The target is the endonuclease domain of replication-associated protein A from Sugarcane streak virus, a CRESS-DNA virus. Its site combines an aromatic patch, where a strand meets a helix, with several positively charged side chains.

Target sequence: KHRNVNTFLTYSRCPLEPEAVGLHIWSLIAHWTPVYVLSVRETHEDGGYHIHVLAQSAKPVYTTDSGFFDIDGFHPNIQSAKSANKVRAYAMKNPVTYWERGTF

Starting antibody Fv: VH: QVQLQQSGPRLVRPSQTLSLTCAISGDSITKDFAEWSWIRQSPSRGLEWLGRTYYISRFYNDYAVSVKSRITVNPDTSRNQFTLQLNSVTPEDTALYYCAREYFVPSPDAFDYWGQGTLVTVSS VL: QSALTQPASVSGSPGQSITISCTGTSSDIGGGYDVSWYQQHPDKAPKVLLYDNSKRPSGVSSRFSGSKSGNTASLTISGLQAEDQADYHCSSYTSDDTWVFGGGTKLTVL

No experimental measurements are involved; both structures and binding effects are computational predictions. Numbering is sequential along each chain, and antibody residues are labelled heavy or light.

Initially, heavy Phe33 rests against target Phe8 and Tyr90. Heavy Glu102 and Asp109 form salt bridges with target Lys82, as do heavy Glu35 and Asp62 with target Lys86. Each design is compared with the parent sequence, the best so far.

The first design combines light G31D and S95D, adding acids where neither original residue steadily touches the target. It is predicted to bind far more weakly. No reliable pose emerges, so contacts cannot explain the loss.

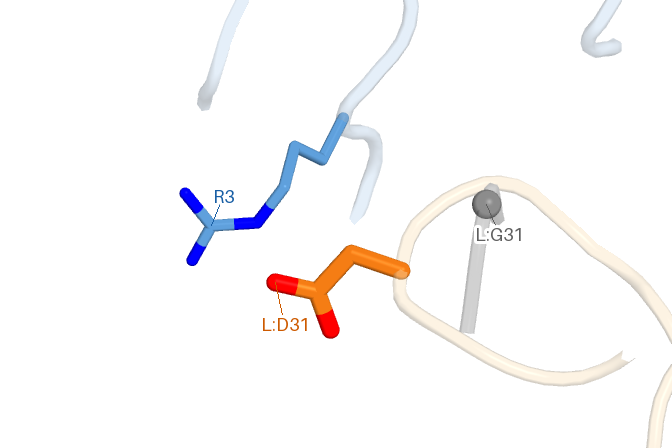
Light G31D near target Arg3, with the parent overlaid on the new pose (old residue gray, new orange, target blue). The close-ups each come from a single predicted structure, whose polar contacts are dashed; the description keeps to bonds found in a majority of the models.

The next design pairs heavy S107T and D109S. Heavy Ser107 has no stable contact, while heavy Asp109 pairs with target Lys82. Predicted affinity decreases sharply, and the pose is uncertain. Removing the lysine's charge partner may contribute, though neither substitution is isolated.

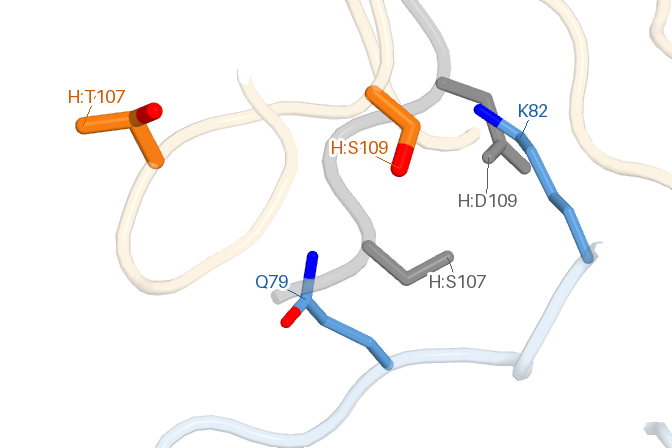
Heavy D109S and S107T near target Gln79 and Lys82, with the parent overlaid.

Light S54D changes a CDR-L2 serine that makes no lasting target contact. Predicted binding is essentially unchanged, and the parent sequence stays. Light Tyr93 gains contact with target Ser83, but the aspartate finds no partner, probably because it lies too far away.

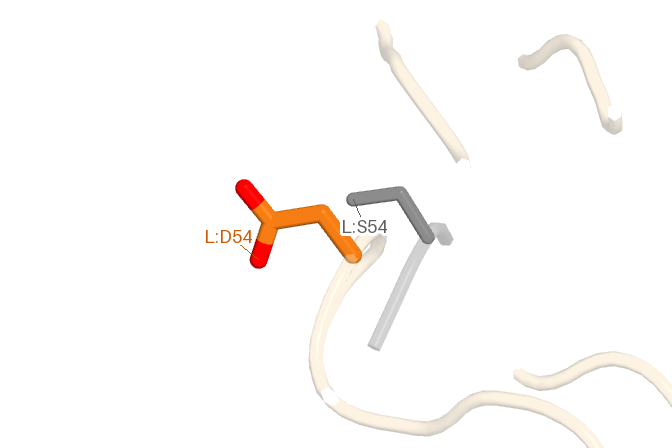
Light S54D, with no target residue close enough to draw.

Heavy Y54W enlarges a ring lying against target Lys86, while heavy V105S replaces a valine touching target Phe8 and Gln79. The calculation disfavors the pair. The tryptophan keeps the lysine contact, but the serine instead touches target Ala81 and hydrogen-bonds to the backbone of target Ser80. That bond may not repay the lost hydrophobic packing, although the larger ring could also be costly.

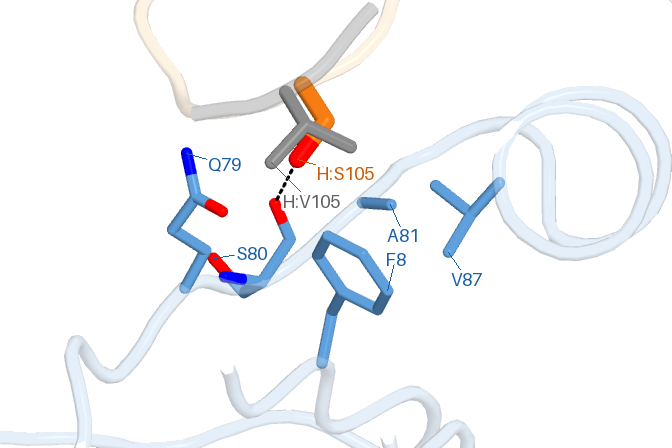
Heavy V105S with target Phe8, Gln79, Ser80 and Ala81.

Heavy D109N neutralizes a partner of target Lys82, alongside light G31D at a noncontacting glycine. This design is predicted to bind worse. The asparagine only grazes the lysine, and light Asp31 finds no steady partner. Heavy Tyr103 loses its hydrogen bond to that lysine and heavy Phe104 leaves target Lys86 and Val87, suggesting that the salt bridge helps seat CDR-H3 in this parent.

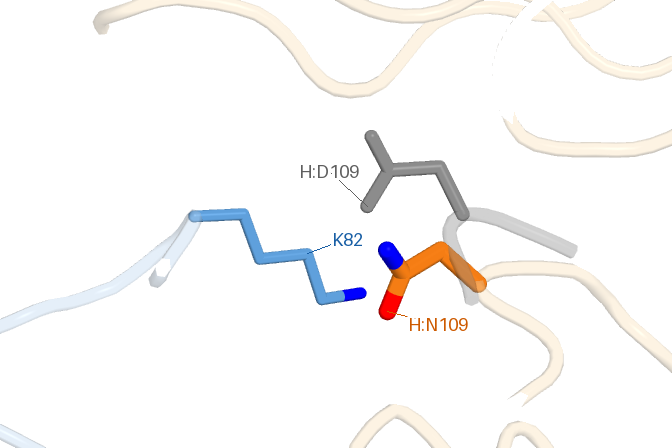
Heavy D109N beside target Lys82, with the parent overlaid.

Heavy F33M replaces the ring contacting target Phe8 and Tyr90. The substitution is predicted to be harmless, but is not carried forward. Methionine reaches both aromatics, so a flexible hydrophobic side chain can apparently do the same job.

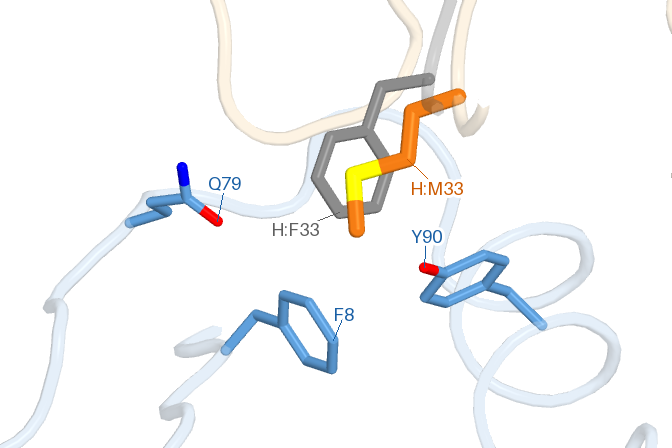
Heavy F33M with target Phe8, Gln79 and Tyr90.

Heavy F104D comes with light D97T. The phenylalanine lies against target Lys86 and Val87, while light Asp97 brushes target Lys82 and Ser83. The design is strongly disfavored by the calculation and has no dependable pose. Putting a carboxylate against a nonpolar valine is one plausible cost, and removing the light-chain acid is another.

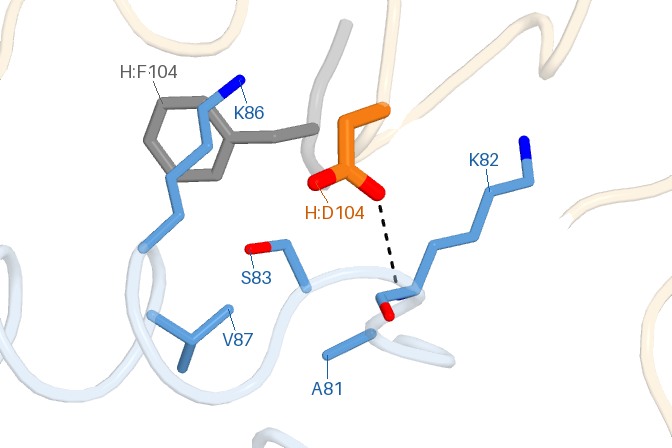
Heavy F104D among target Lys82, Ser83, Lys86 and Val87.

Heavy D109W and light D97N remove two acids, the first paired with target Lys82 and the second skimming target Lys82 and Ser83. Predicted affinity decreases. The new contacts are uncertain, but less negative charge and more bulk beside the lysine could both matter.

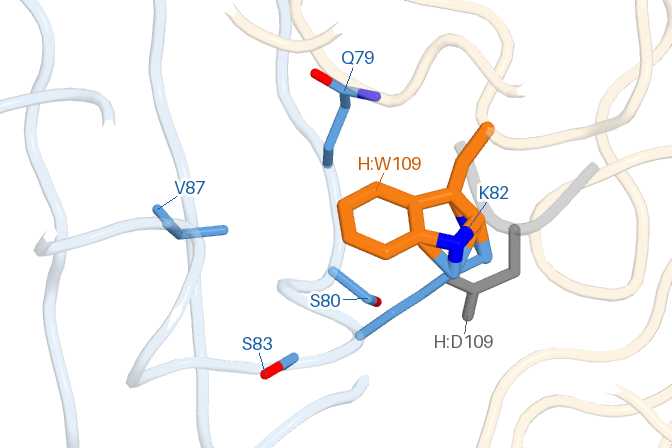
Heavy D109W near target Ser80, Lys82 and Ser83, with the parent overlaid.

Light S95D now appears alone, at a CDR-L3 serine without a steady contact. It is predicted to be slightly helpful and enters the parent sequence. The aspartate has no steady partner either, but light Tyr33 now meets target Arg3 and light Trp99 meets target Lys82. The benefit may come from a small repositioning or longer-range attraction to the basic site.

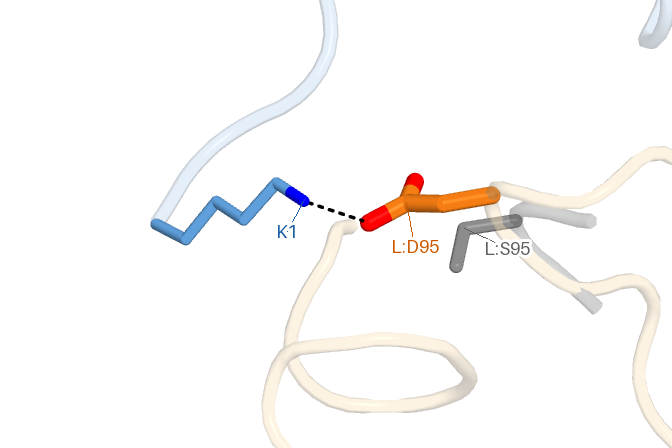
Light S95D near target Lys1.

Heavy S57G and P106G replace a CDR-H2 serine at the edge of target Lys93 and a CDR-H3 proline resting on target Gln79. The design is predicted to bind more tightly, and both substitutions are kept. Heavy Gly57 remains peripheral, but backbone-to-backbone hydrogen bonds now join heavy Gly106 to target Ser80 and heavy Phe104 to target Lys82. Unlike proline, glycine has an amide hydrogen and wide conformational freedom, which probably lets the loop align with the target strand.

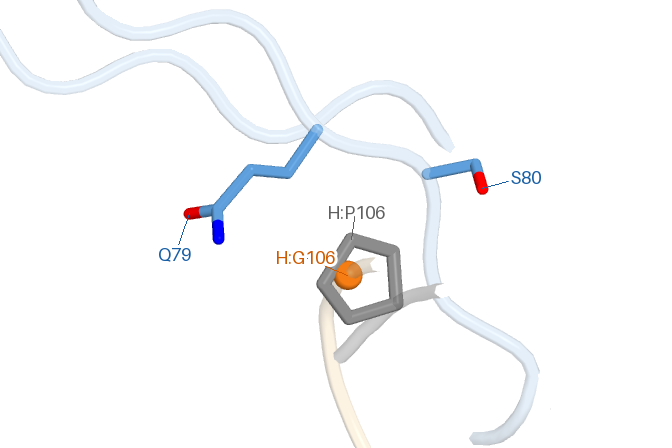
Heavy P106G with target Gln79 and Ser80.

Heavy E102D shortens an acid paired with target Lys82, while heavy G106P replaces the glycine bonded to target Ser80. The result is predicted to bind more weakly. Aspartate preserves the salt bridge, but both recently gained backbone bonds vanish, as does a bridge from heavy Glu35 to target Lys82. Proline therefore seems the likelier cause.

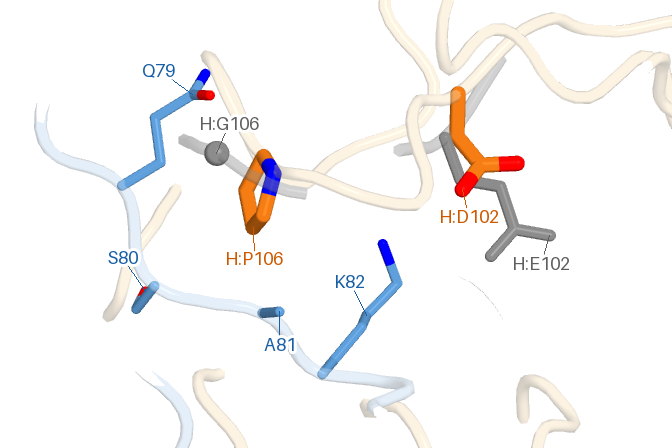
Heavy G106P and E102D beside target Gln79 through Lys82.

Heavy F33I changes the contact with target Phe8 and Tyr90, and heavy I56E replaces an isoleucine nestled against target Lys86, Ala89, Tyr90 and Lys93. Predicted affinity decreases greatly, with no trustworthy pose. Despite the nearby lysines, this helix face may require nonpolar packing that glutamate cannot supply. Branched isoleucine may also fit the aromatic patch less well than phenylalanine or methionine.

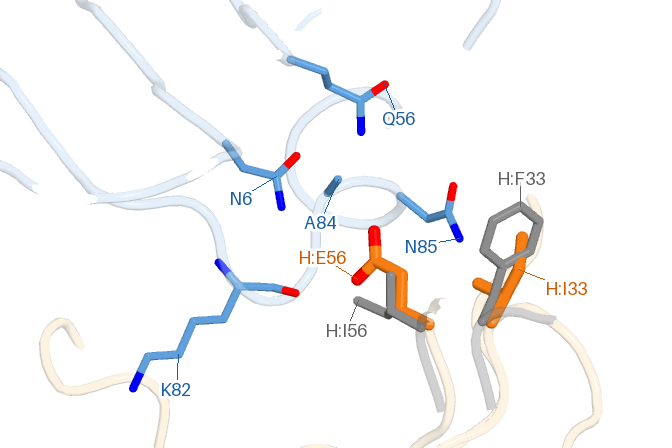
Heavy I56E and F33I near target Asn6, Gln56, Lys82 and Asn85, with the parent overlaid.

Light G31D is next combined with light D97E. The glycine grazes target Lys1 and Arg3, and light Asp97 hydrogen-bonds to target Ser83. This design is predicted to bind better and becomes the parent sequence. Glutamate keeps that bond and adds a salt bridge to target Lys86, plausibly through its longer reach. Light Asp31 makes only glancing contacts, but light Tyr93 and Thr94 gain backbone hydrogen bonds to target Arg3, replacing a bond from light Tyr33. Heavy Asp109 loses its salt bridge. Both substitutions from the first design are now present, so their effect appears to depend on context.

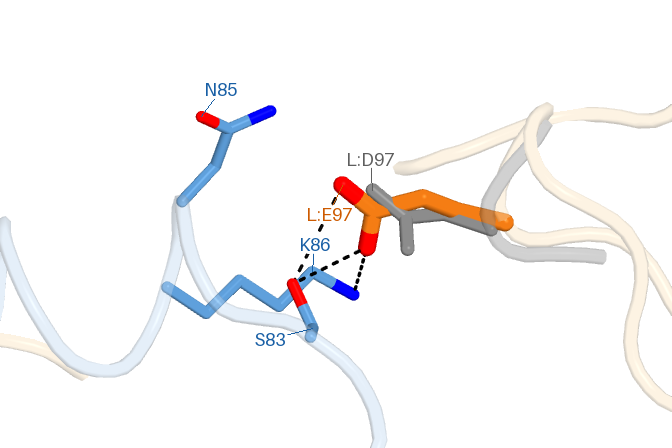
Light D97E with target Ser83, Asn85 and Lys86.

Heavy E102D and D109G alter two neighbors of target Lys82, the first forming a salt bridge and the second now merely touching it. Predicted affinity holds about level, and the parent sequence remains. Heavy Asp102 keeps its bridge, heavy Glu35 loses its own to that lysine, and the glycine makes no steady contact. The shorter acid appears adequate here.

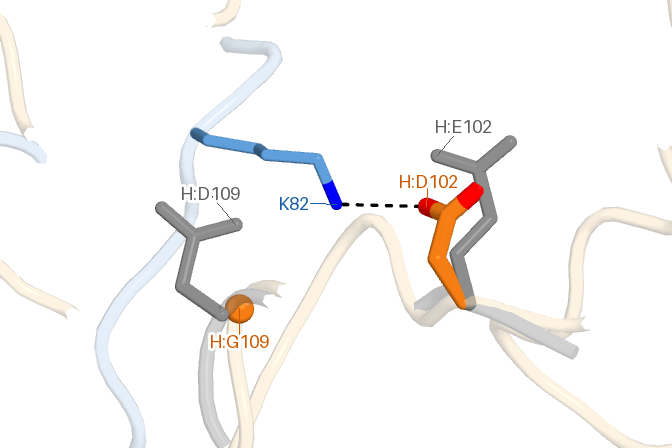
Heavy E102D and D109G around target Lys82.

Heavy D109G alone removes the side chain leaning on target Lys82. It is predicted to be harmless and is not retained. Heavy Glu35 and Glu102 lose their bridges to that lysine, while light Asp95 pairs with target Lys1 and light Asp31 and Asp52 gain hydrogen bonds, perhaps in compensation. Heavy Asp109 seems dispensable in a parent where it no longer forms a salt bridge.

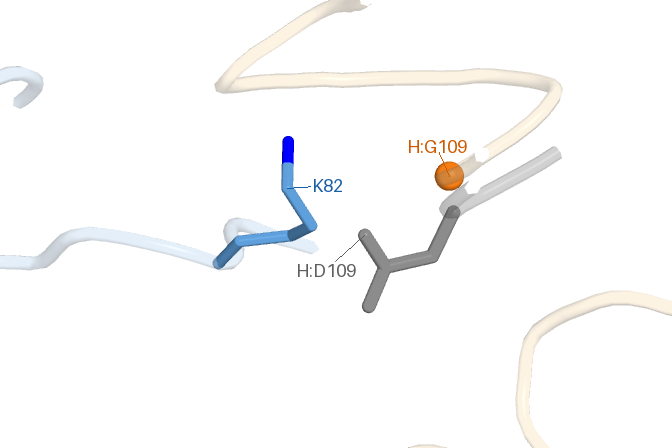
Heavy D109G beside target Lys82.

Heavy D32R reverses the charge of a CDR-H1 residue that both touches and hydrogen-bonds to target Tyr90. The substitution is predicted to be harmful. Arginine keeps the packing but loses the bond, and heavy Val105 leaves target Val87. These losses, with added positive charge near a basic surface, probably outweigh new light-chain contacts with target Lys1 and Arg3.

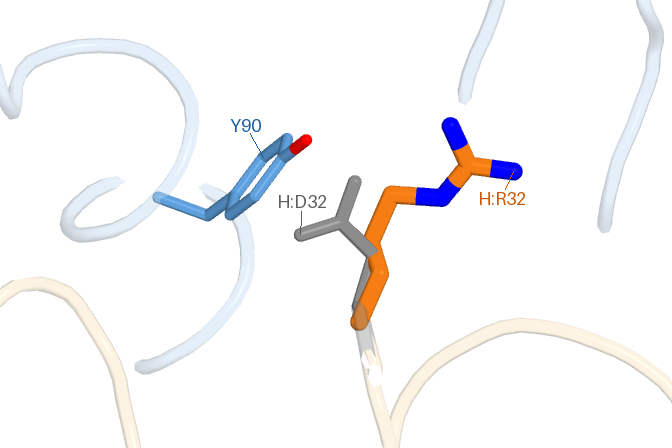
Heavy D32R beside target Tyr90.

The best design carries heavy S57G and P106G with light G31D, S95D and D97E. It is predicted to bind far more tightly than the start, and its interface is modelled with confidence.

Final sequence: VH: QVQLQQSGPRLVRPSQTLSLTCAISGDSITKDFAEWSWIRQSPSRGLEWLGRTYYIGRFYNDYAVSVKSRITVNPDTSRNQFTLQLNSVTPEDTALYYCAREYFVGSPDAFDYWGQGTLVTVSS VL: QSALTQPASVSGSPGQSITISCTGTSSDIGDGYDVSWYQQHPDKAPKVLLYDNSKRPSGVSSRFSGSKSGNTASLTISGLQAEDQADYHCSSYTDDETWVFGGGTKLTVL

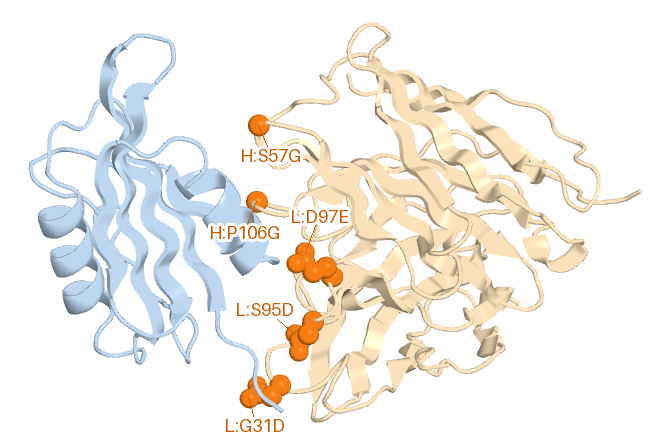
The final complex, with target pale blue, antibody pale orange and substituted side chains as orange spheres.

For this target, the predictions favor acids around the central lysines: heavy Glu35 and Glu102 at target Lys82, and heavy Glu35, heavy Asp62 and light Glu97 at target Lys86. Light Asp95 and the adjacent backbone engage target Arg3, while heavy Asp32 hydrogen-bonds to target Tyr90. They also favor nonpolar cover for target Phe8, Val87 and Tyr90, supplied by phenylalanine or methionine at heavy position 33 and by heavy Ile56, Phe104 and Val105. Glycine at heavy position 106 suits backbone pairing with the target strand.

The predictions argue against arginine at heavy position 32 and, on the less direct evidence of paired substitutions, against proline at heavy 106 or polar replacements at heavy 56, 104 and 105. They favor keeping the acid at heavy 109 for as long as it forms a salt bridge with target Lys82.